The target is a phage protein of the NinX family.

Target sequence: MVKVKTADLTGKALDYAVATARGLRLSIQSGEAVNITKDGGFFHHVRFTEFWSLCGQLMEEMSISCYQSRDPATGKAFHWVGVCELVAPGRRRGLIADNPMVAICRAAVQSKLGDEVDIPDELID

Starting minibinder sequence: GKYEIPSDLKDMEDIGKVLEEYILKALSPAEGVKIAEEVVADLRAAGYLQDAIVLVEAIPHKDTPNFTVIVSIFEDGIMEEFTYIVDPSLNN

Co-folded model of the target and the binder:
């Protein structure tokens, strides 16, 4: 297990962290986390960062917002921001990424597991 | 600098309170943006927000002189967003 900042999570490590935040029963197979059935006979991928259907379900279940910030001077896209936490009235906190699914997934992880997560060594790059 | 910046700010909540103190005094959306940008510059001069990117925007309200100033601070993979509703009639 390696401690990784939530804001730095990507790829298979981020998929694992999202599945952990959702309380899924996991096994590591061929360098990725898989959700296993109660009887252990079947597995399902947990590729939240790769499939919008999974990411969209995550957004709905955890009330996650996502938007793209824009540089007001140029009008060009700047960052994708995922927001799951309302800190106080008139204040929001979000996680940044270059990809909207990564931003959403990081926000989900931060909401449940905080700013750092323990990741199996097998999933570290 | 133009604004008084406390020397003992601890976190983003403290940063937000400094911004609030001055932004709420604005008389127009354009002045709200100007004040926010100037306060950020003074915060940087005082040693805060050194690696942060800050975006400021102001949104006028329909059928009222009120407006909203939004300050978004991006640092270390985190976005902190502050929203200030300004009633300029309180500043006359």
């Amino acid at each position: 297990m390696v401690k990784v900042k939530t804001a730095d999570l990507t790829g298979k490590a981020l998929d694992y962290a999202v599945a952990t935040a959702r309380g899924l029963r996991l096994s590591i197979q061929s360098g990725e986390a898989v959700n296993i059935t109660k009887d252990g006979g079947f597995f399902h991928h947990v590729r939240f960062t790769e499939f919008w259907s999974l990411c969209g379900q995550l957004m709905e279940e955890m009330s996650i917002s996502c938007y793209q910030s824009r540089d007001p001077a140029t009008g060009k896209a700047f960052h994708w921001v995922g927001v799951c936490e309302l800190v106080a009235p008139g204040r929001r906190r979000g996680l940044i990424a270059d990809n909207p699914m990564v931003a959403i997934c990081r926000a989900a992880v931060q909401s449940k597991l905080g700013d750092e997560v323990d990741i199996p060594d097998e999933l570290i790059d | 600098g133009k604004y008084e910046i406390p020397s003992d700010l601890k976190d983003m909540e403290d940063i937000g309170k400094v911004l609030e103190e001055y932004i709420l005094k604005a008389l127009s959306p354009a002045e709200g943006v100007k004040i926010a940008e100037e306060v950020v510059a003074d915060l940087r001069a005082a040693g805060y927000l050194q690696d942060a990117i800050v975006l400021v925007e102001a949104i006028p309200h329909k059928d009222t002189p009120n407006f909203t100033v939004i300050v978004s601070i991006f640092e270390d993979g985190i976005m902190e967003e502050f929203t200030y509703i300004v009633d300029p009639s309180l500043n006359n």

All structures and outcomes here are computed predictions, and none has been checked by experiment.

What happens when the binder takes E13W, F74A and E80Q together?

This variant is expected to be a much weaker binder than the starting design. On the binder's second strand, F74 rests against target S69, F78, H79 and I96, whereas alanine only grazes the last two. On the third strand, neutral Q80 gives up the salt bridges to target R91 and R93. W13, in the first helix, does lean on R91. Lost packing and lost charge are both plausible causes, but their shares cannot be separated.

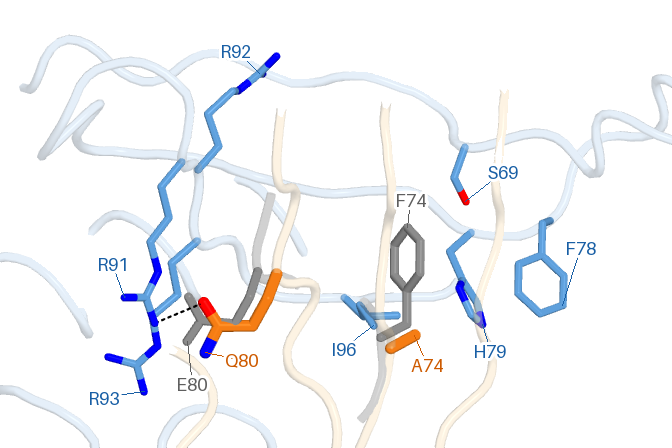
F74A and E80Q near target F78, R91, R93 and I96, with old side chains gray, new ones orange and target residues blue. Each close-up shows one of several predicted models, with close polar atoms joined by dashes; only those that persist from model to model count as bonds in the text.

How does F82W, on the binder's third strand, fare?

It is expected to bind about as well as the starting design, which stays in place. Either ring lies against target R91, and the larger one finds no new partner.

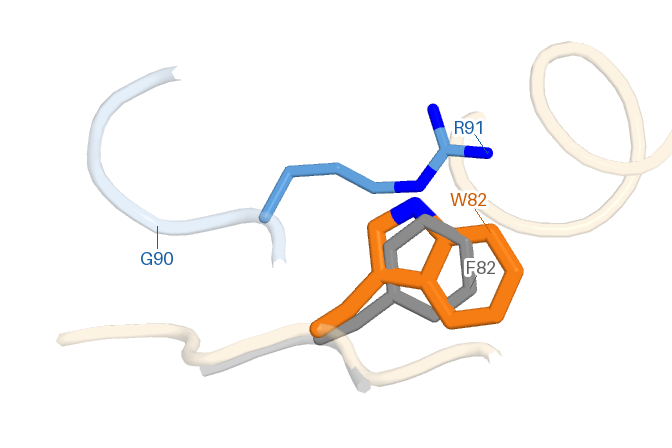
F82W beside target G90 and R91.

What do L55D, I78Y and E81W do in combination?

A much weaker binder is expected. On the binder's first strand, D55 loses leucine's contact with target F78. W81 spreads over target Y67, V81 and V83 but forfeits the salt bridge to R92, while Y78 gains a hydrogen bond to target D115. The new contacts apparently cannot offset the losses.

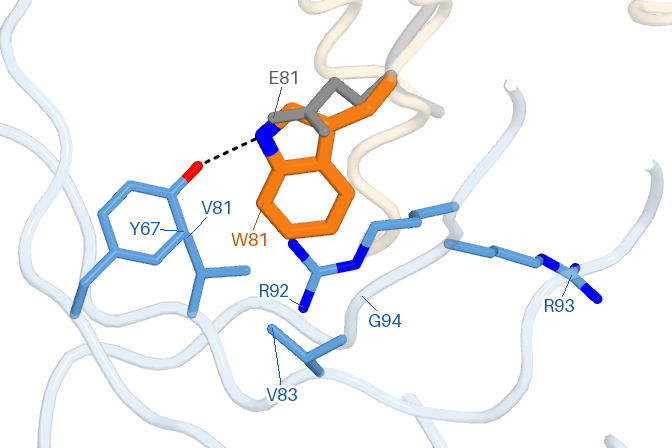
E81W among target Y67, V81, V83 and R92.

What about E81W alongside L55V and F82Q?

This too is expected to be a much weaker binder. No reliable bound arrangement emerges, so the new contacts are unknown. The replaced side chains had met target P72, F78, R91 and R92, and no single change can be blamed.

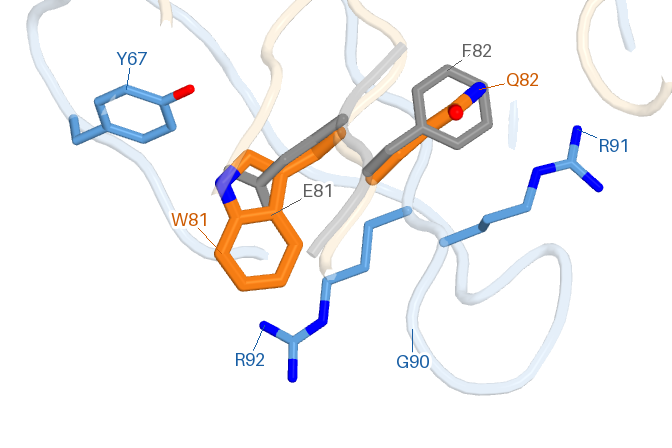
E81W and F82Q with target Y67, R91 and R92.

What does E80D do on the binder's third strand?

The variant is expected to be a stronger binder and becomes the best design so far. E80 formed salt bridges with target R91 and R93, while the shorter D80 concentrates on R91, lying against it and pairing with its charge. Binder E13 now forms a salt bridge to R91 too, suggesting that the shorter acid lets both engage this arginine.

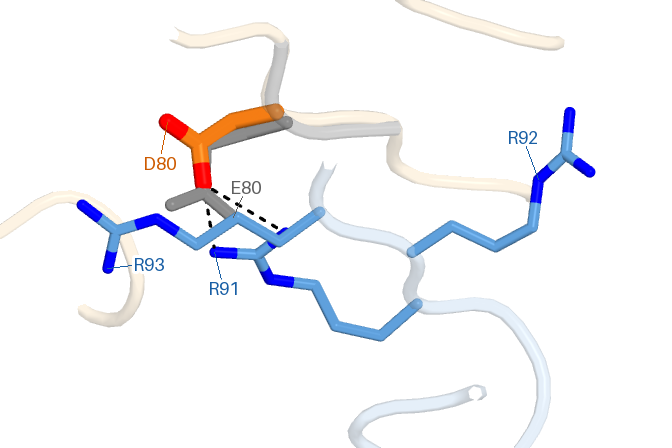
E80D next to target R91, R92 and R93.

With D80 in place, what comes of E81I?

It is expected to be a much weaker binder than the best design so far. Isoleucine cannot reproduce glutamate's salt bridge to target R92, which may contribute, but the modelled complex is too uncertain to show what it does instead.

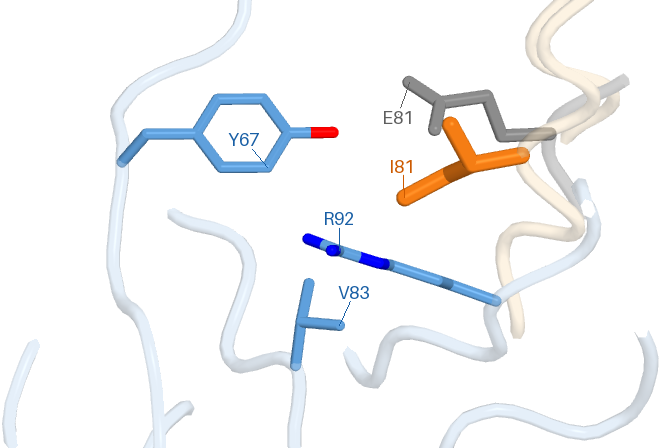
E81I near target Y67, V83 and R92.

How does the binder's first helix respond to E13N?

The change is expected to give a weaker binder. Asparagine still reaches target R91, but through a hydrogen bond in place of a salt bridge, so the negative charge seems to matter.

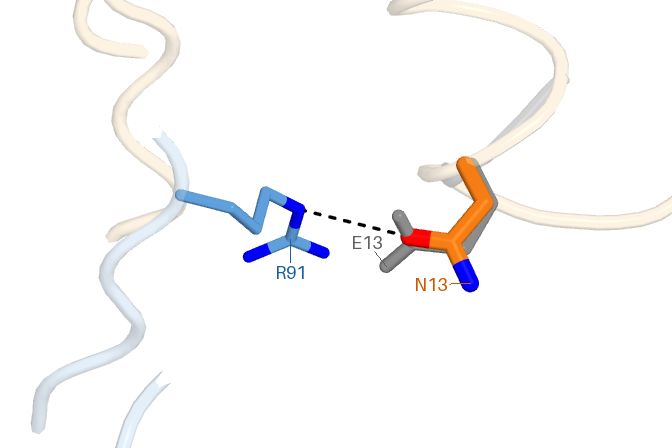
E13N facing target R91.

What is the effect of F74L on the binder's second strand?

A weaker binder is expected. Leucine keeps target F78 and I96 but loses S69. Elsewhere, binder E81 gains a hydrogen bond to target Y67, but the salt bridge from binder E13 to R91 disappears. The broad phenylalanine ring probably fills this patch better.

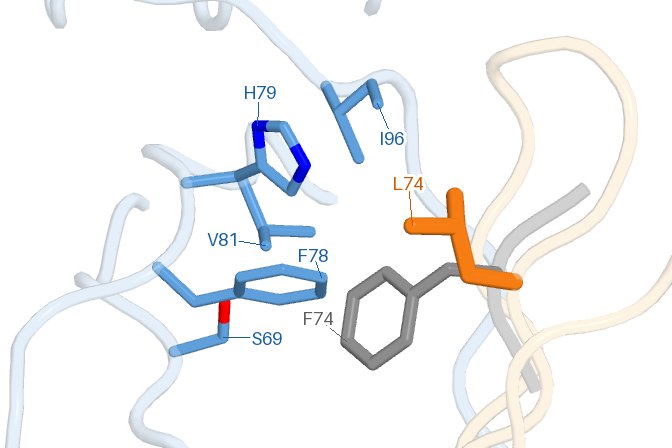
F74L with target S69, F78 and I96.

How does E81A compare?

It is expected to be a much weaker binder. The backbone hydrogen bond to target R92 survives, but the side-chain contact and salt bridge go. Pairing the backbones appears insufficient at this position.

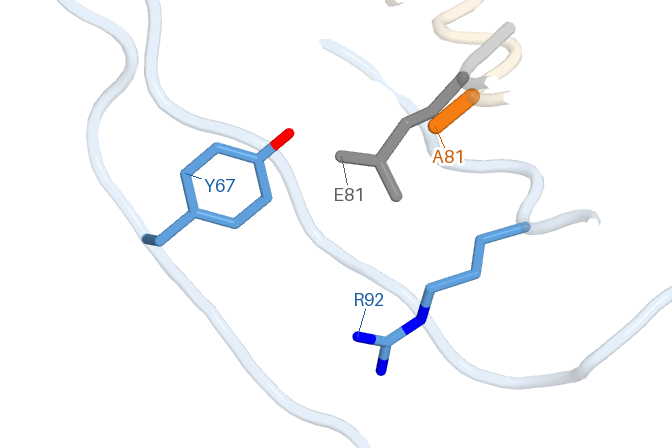
E81A beside target Y67 and R92.

What follows from T64D, in a binder loop?

Predicted binding is essentially unchanged, and the change is not kept. Neither threonine nor aspartate makes lasting contact with the target.

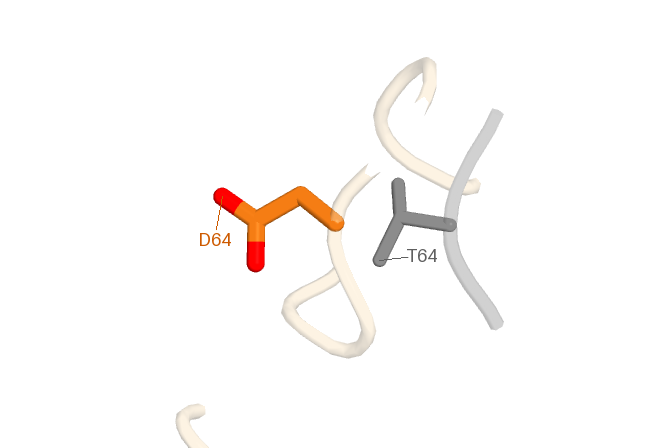
T64D, with no target residue close enough to be drawn.

Where does E81D leave the design?

The variant is expected to be a much weaker binder. Aspartate retains the backbone hydrogen bond, side-chain contact and salt bridge with target R92, so its own contacts do not explain the drop. Nearby, binder M79 slips off target I96 and binder D80 no longer lies against R91. Glutamate's extra length may let the strand reach R92 without disturbing its neighbours.

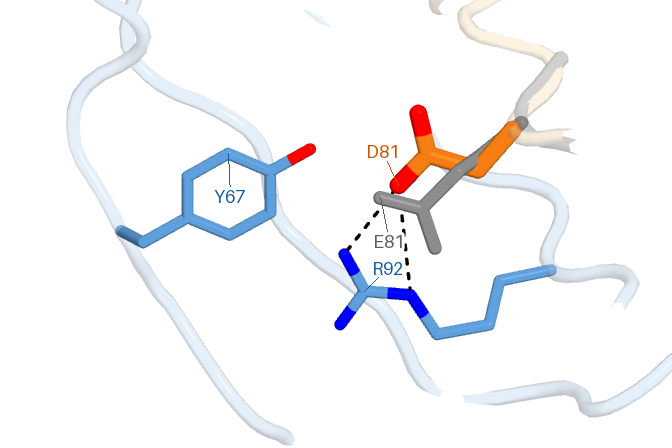
E81D beside target Y67 and R92.

What happens with F82L?

It is expected to make a weaker binder. Leucine still touches target R91, but that arginine loses its salt bridge with binder E13 and its close packing with binder D80. Since tryptophan is tolerated here, a flat aromatic face may help position R91 for the acids.

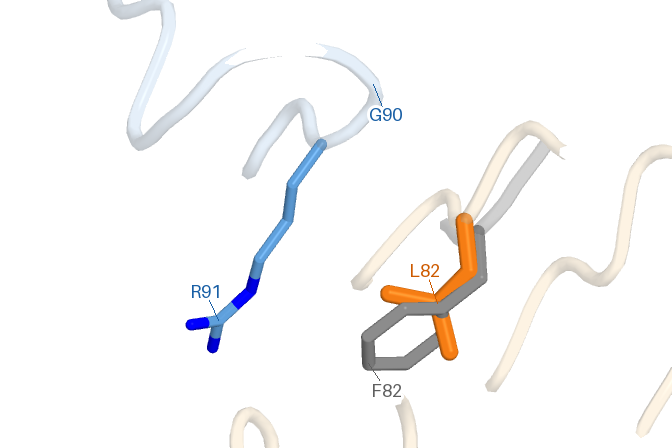
F82L next to target G90 and R91.

How does L55F play out on the binder's first strand?

This variant is expected to be a stronger binder, and it takes over as the best design so far. Leucine at this stage touches target D71 and P72, and phenylalanine extends the contact to R70 and F78. The ring probably covers more of this surface, with proline and another aromatic ring making good partners.

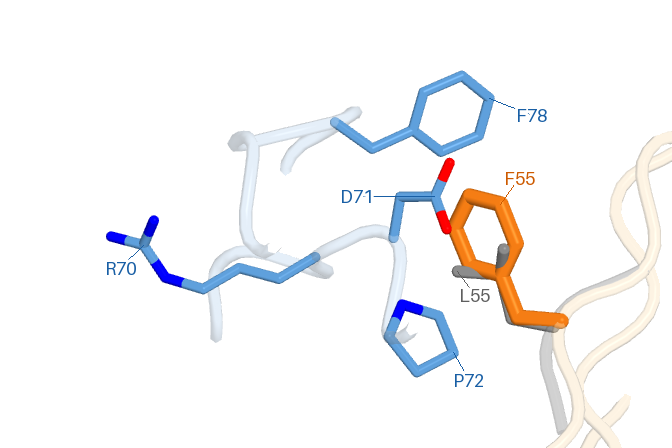
F55, replacing leucine, among target R70, D71, P72 and F78.

What do K25G, V33F and I78Y do together?

They are expected to yield a stronger binder, and all three are carried forward in the new best design so far. Binder positions 25 and 33, in the first and second helices, have no steady contact with the target before or after. On the third strand, Y78 keeps isoleucine's contacts with target R93 and L95, and its hydroxyl can add the hydrogen bond now seen to D115. That is a plausible source of the gain, though the helix changes could also contribute.

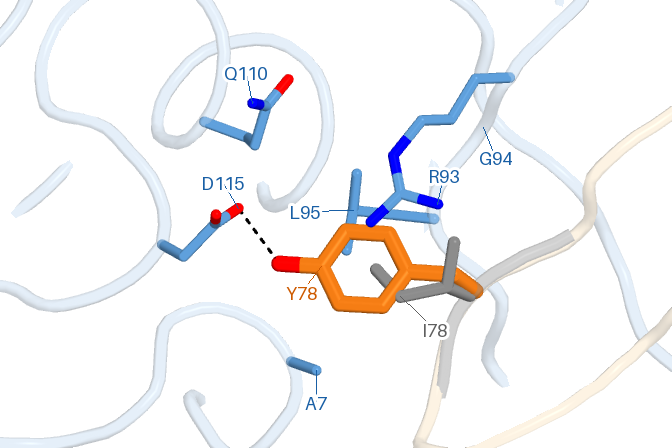
I78Y near target R93, L95 and D115.

What is the result of S72D, Y78I and F82V?

The combination is expected to be a weaker binder. D72, on the binder's second strand, only brushes target Y67, and I78 loses the hydrogen bond to target D115. V82 still touches target R91, but the salt bridges from binder E13 and D80 to that arginine vanish. This echoes F82L, without isolating the cause.

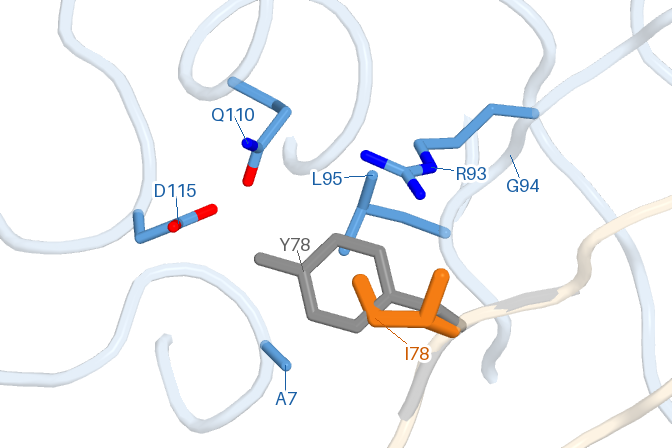
Y78I near target R93, L95 and D115.

What about V56I, on the binder's first strand?

It is expected to be neither a stronger nor a weaker binder, so valine stays. Both side chains merely skim target P72, leaving the extra carbon little to do.

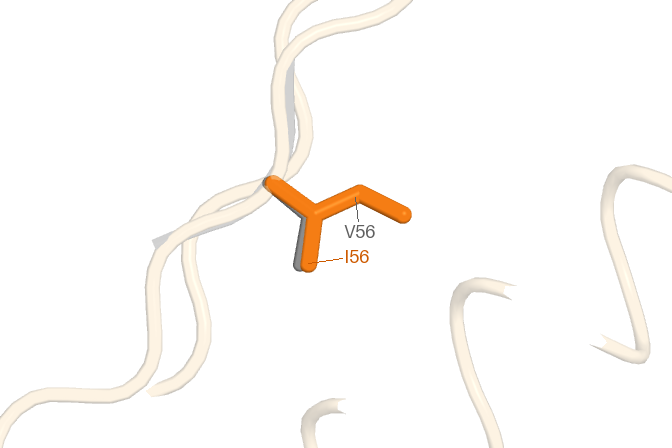
V56I, with no target residue near enough to be shown.

How does F74L behave now that F55 and Y78 are present?

Here it is expected to be a much weaker binder. Leucine again loses target S69. Binder M79 picks up S69 and I96, but binder E13, D80 and E81 each lose a contact with target R91 or R92. The ring at position 74 may therefore help seat the wider interface.

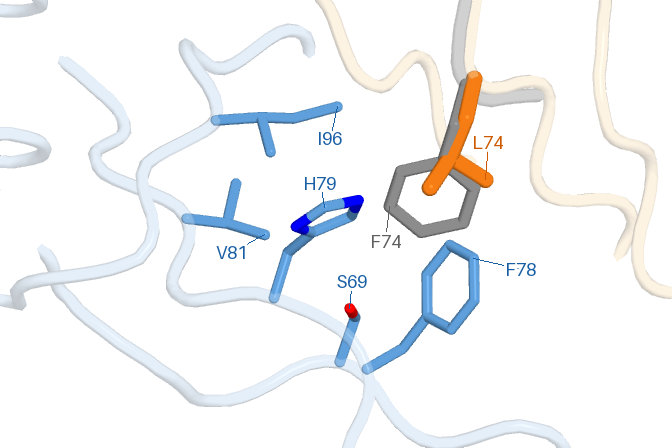
F74L with target S69, F78 and I96.

What comes of combining G25K, Y78I and F82P?

A much weaker binder is expected. K25 stays clear of the target, while I78 loses target L95 and D115. P82 leaves target R91, binder E13 loses its salt bridge, and binder T83 loses its backbone hydrogen bond to target G90. Proline fits poorly in most strands and may unsettle this end of the pairing, though it is not tried alone.

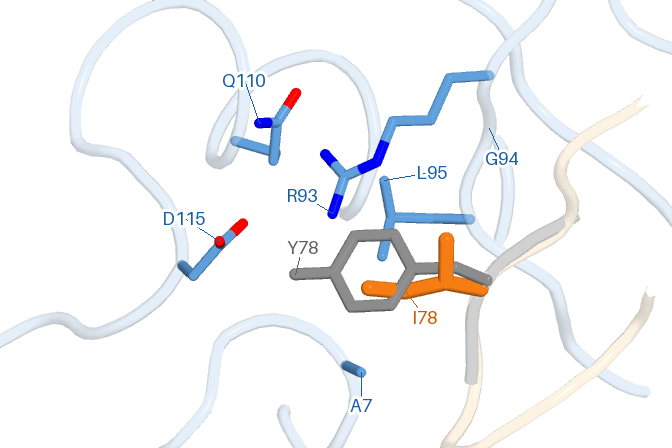
Y78I with target R93, L95 and D115.

How do E31D, I53P and Y78I fare together?

This variant is expected to be a weaker binder. Position 31, in the binder's second helix, makes no steady target contact with either acid, and P53 on the first strand still meets target F78. I78 again lacks the hydrogen bond to target D115. That loss is a reasonable suspect, but so is proline's effect on the strand.

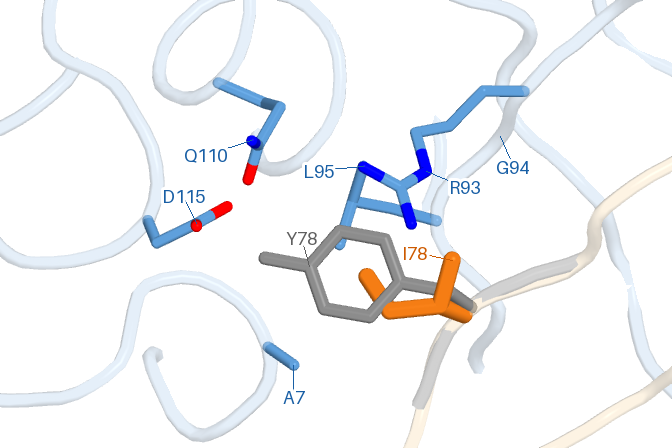
Y78I beside target R93, L95 and D115.

The best design overall carries K25G, V33F, L55F, I78Y and E80D. It is expected to be a much stronger binder than the starting design, and its interface is modelled with confidence.

Final sequence: GKYEIPSDLKDMEDIGKVLEEYILGALSPAEGFKIAEEVVADLRAAGYLQDAIVFVEAIPHKDTPNFTVIVSIFEDGYMDEFTYIVDPSLNN

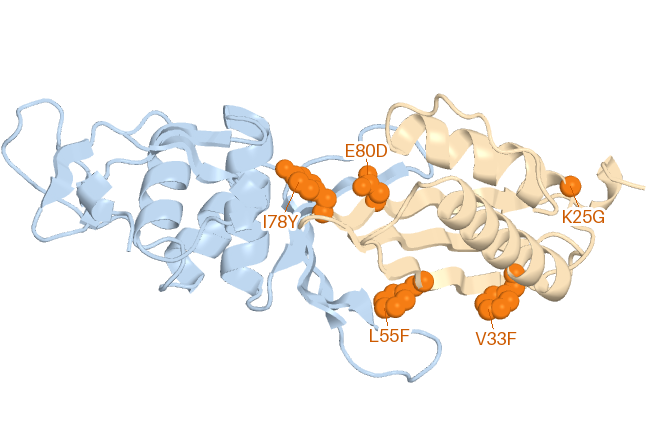
The final complex, with the target pale blue, the binder pale orange and side chains that differ from the start as orange spheres.

What does this target want from a binder?

The predictions favor a strand laid alongside target G90 to I96, with backbone hydrogen bonds from binder G77, M79, E81 and T83. Around it they favor acids matched to the target's arginines: E13 for R91, the short D80 for R91 and R93 in the final model, and the longer E81 for R92. Length matters as well as charge, since even aspartate fails to stand in for E81.

They also favor aromatic side chains at binder position 55 against target R70 to P72 and F78, at 74 against S69, F78 and I96, and at 82 against R91, where phenylalanine and tryptophan do about equally well. Tyrosine at binder position 78, reaching target D115, looks useful, although it is never changed alone.

The predictions argue against replacing binder E81, neutralizing E13, or trading the rings at 74 and 82 for smaller side chains. Proline in the binder's strands also looks risky, though that evidence comes only from combined changes.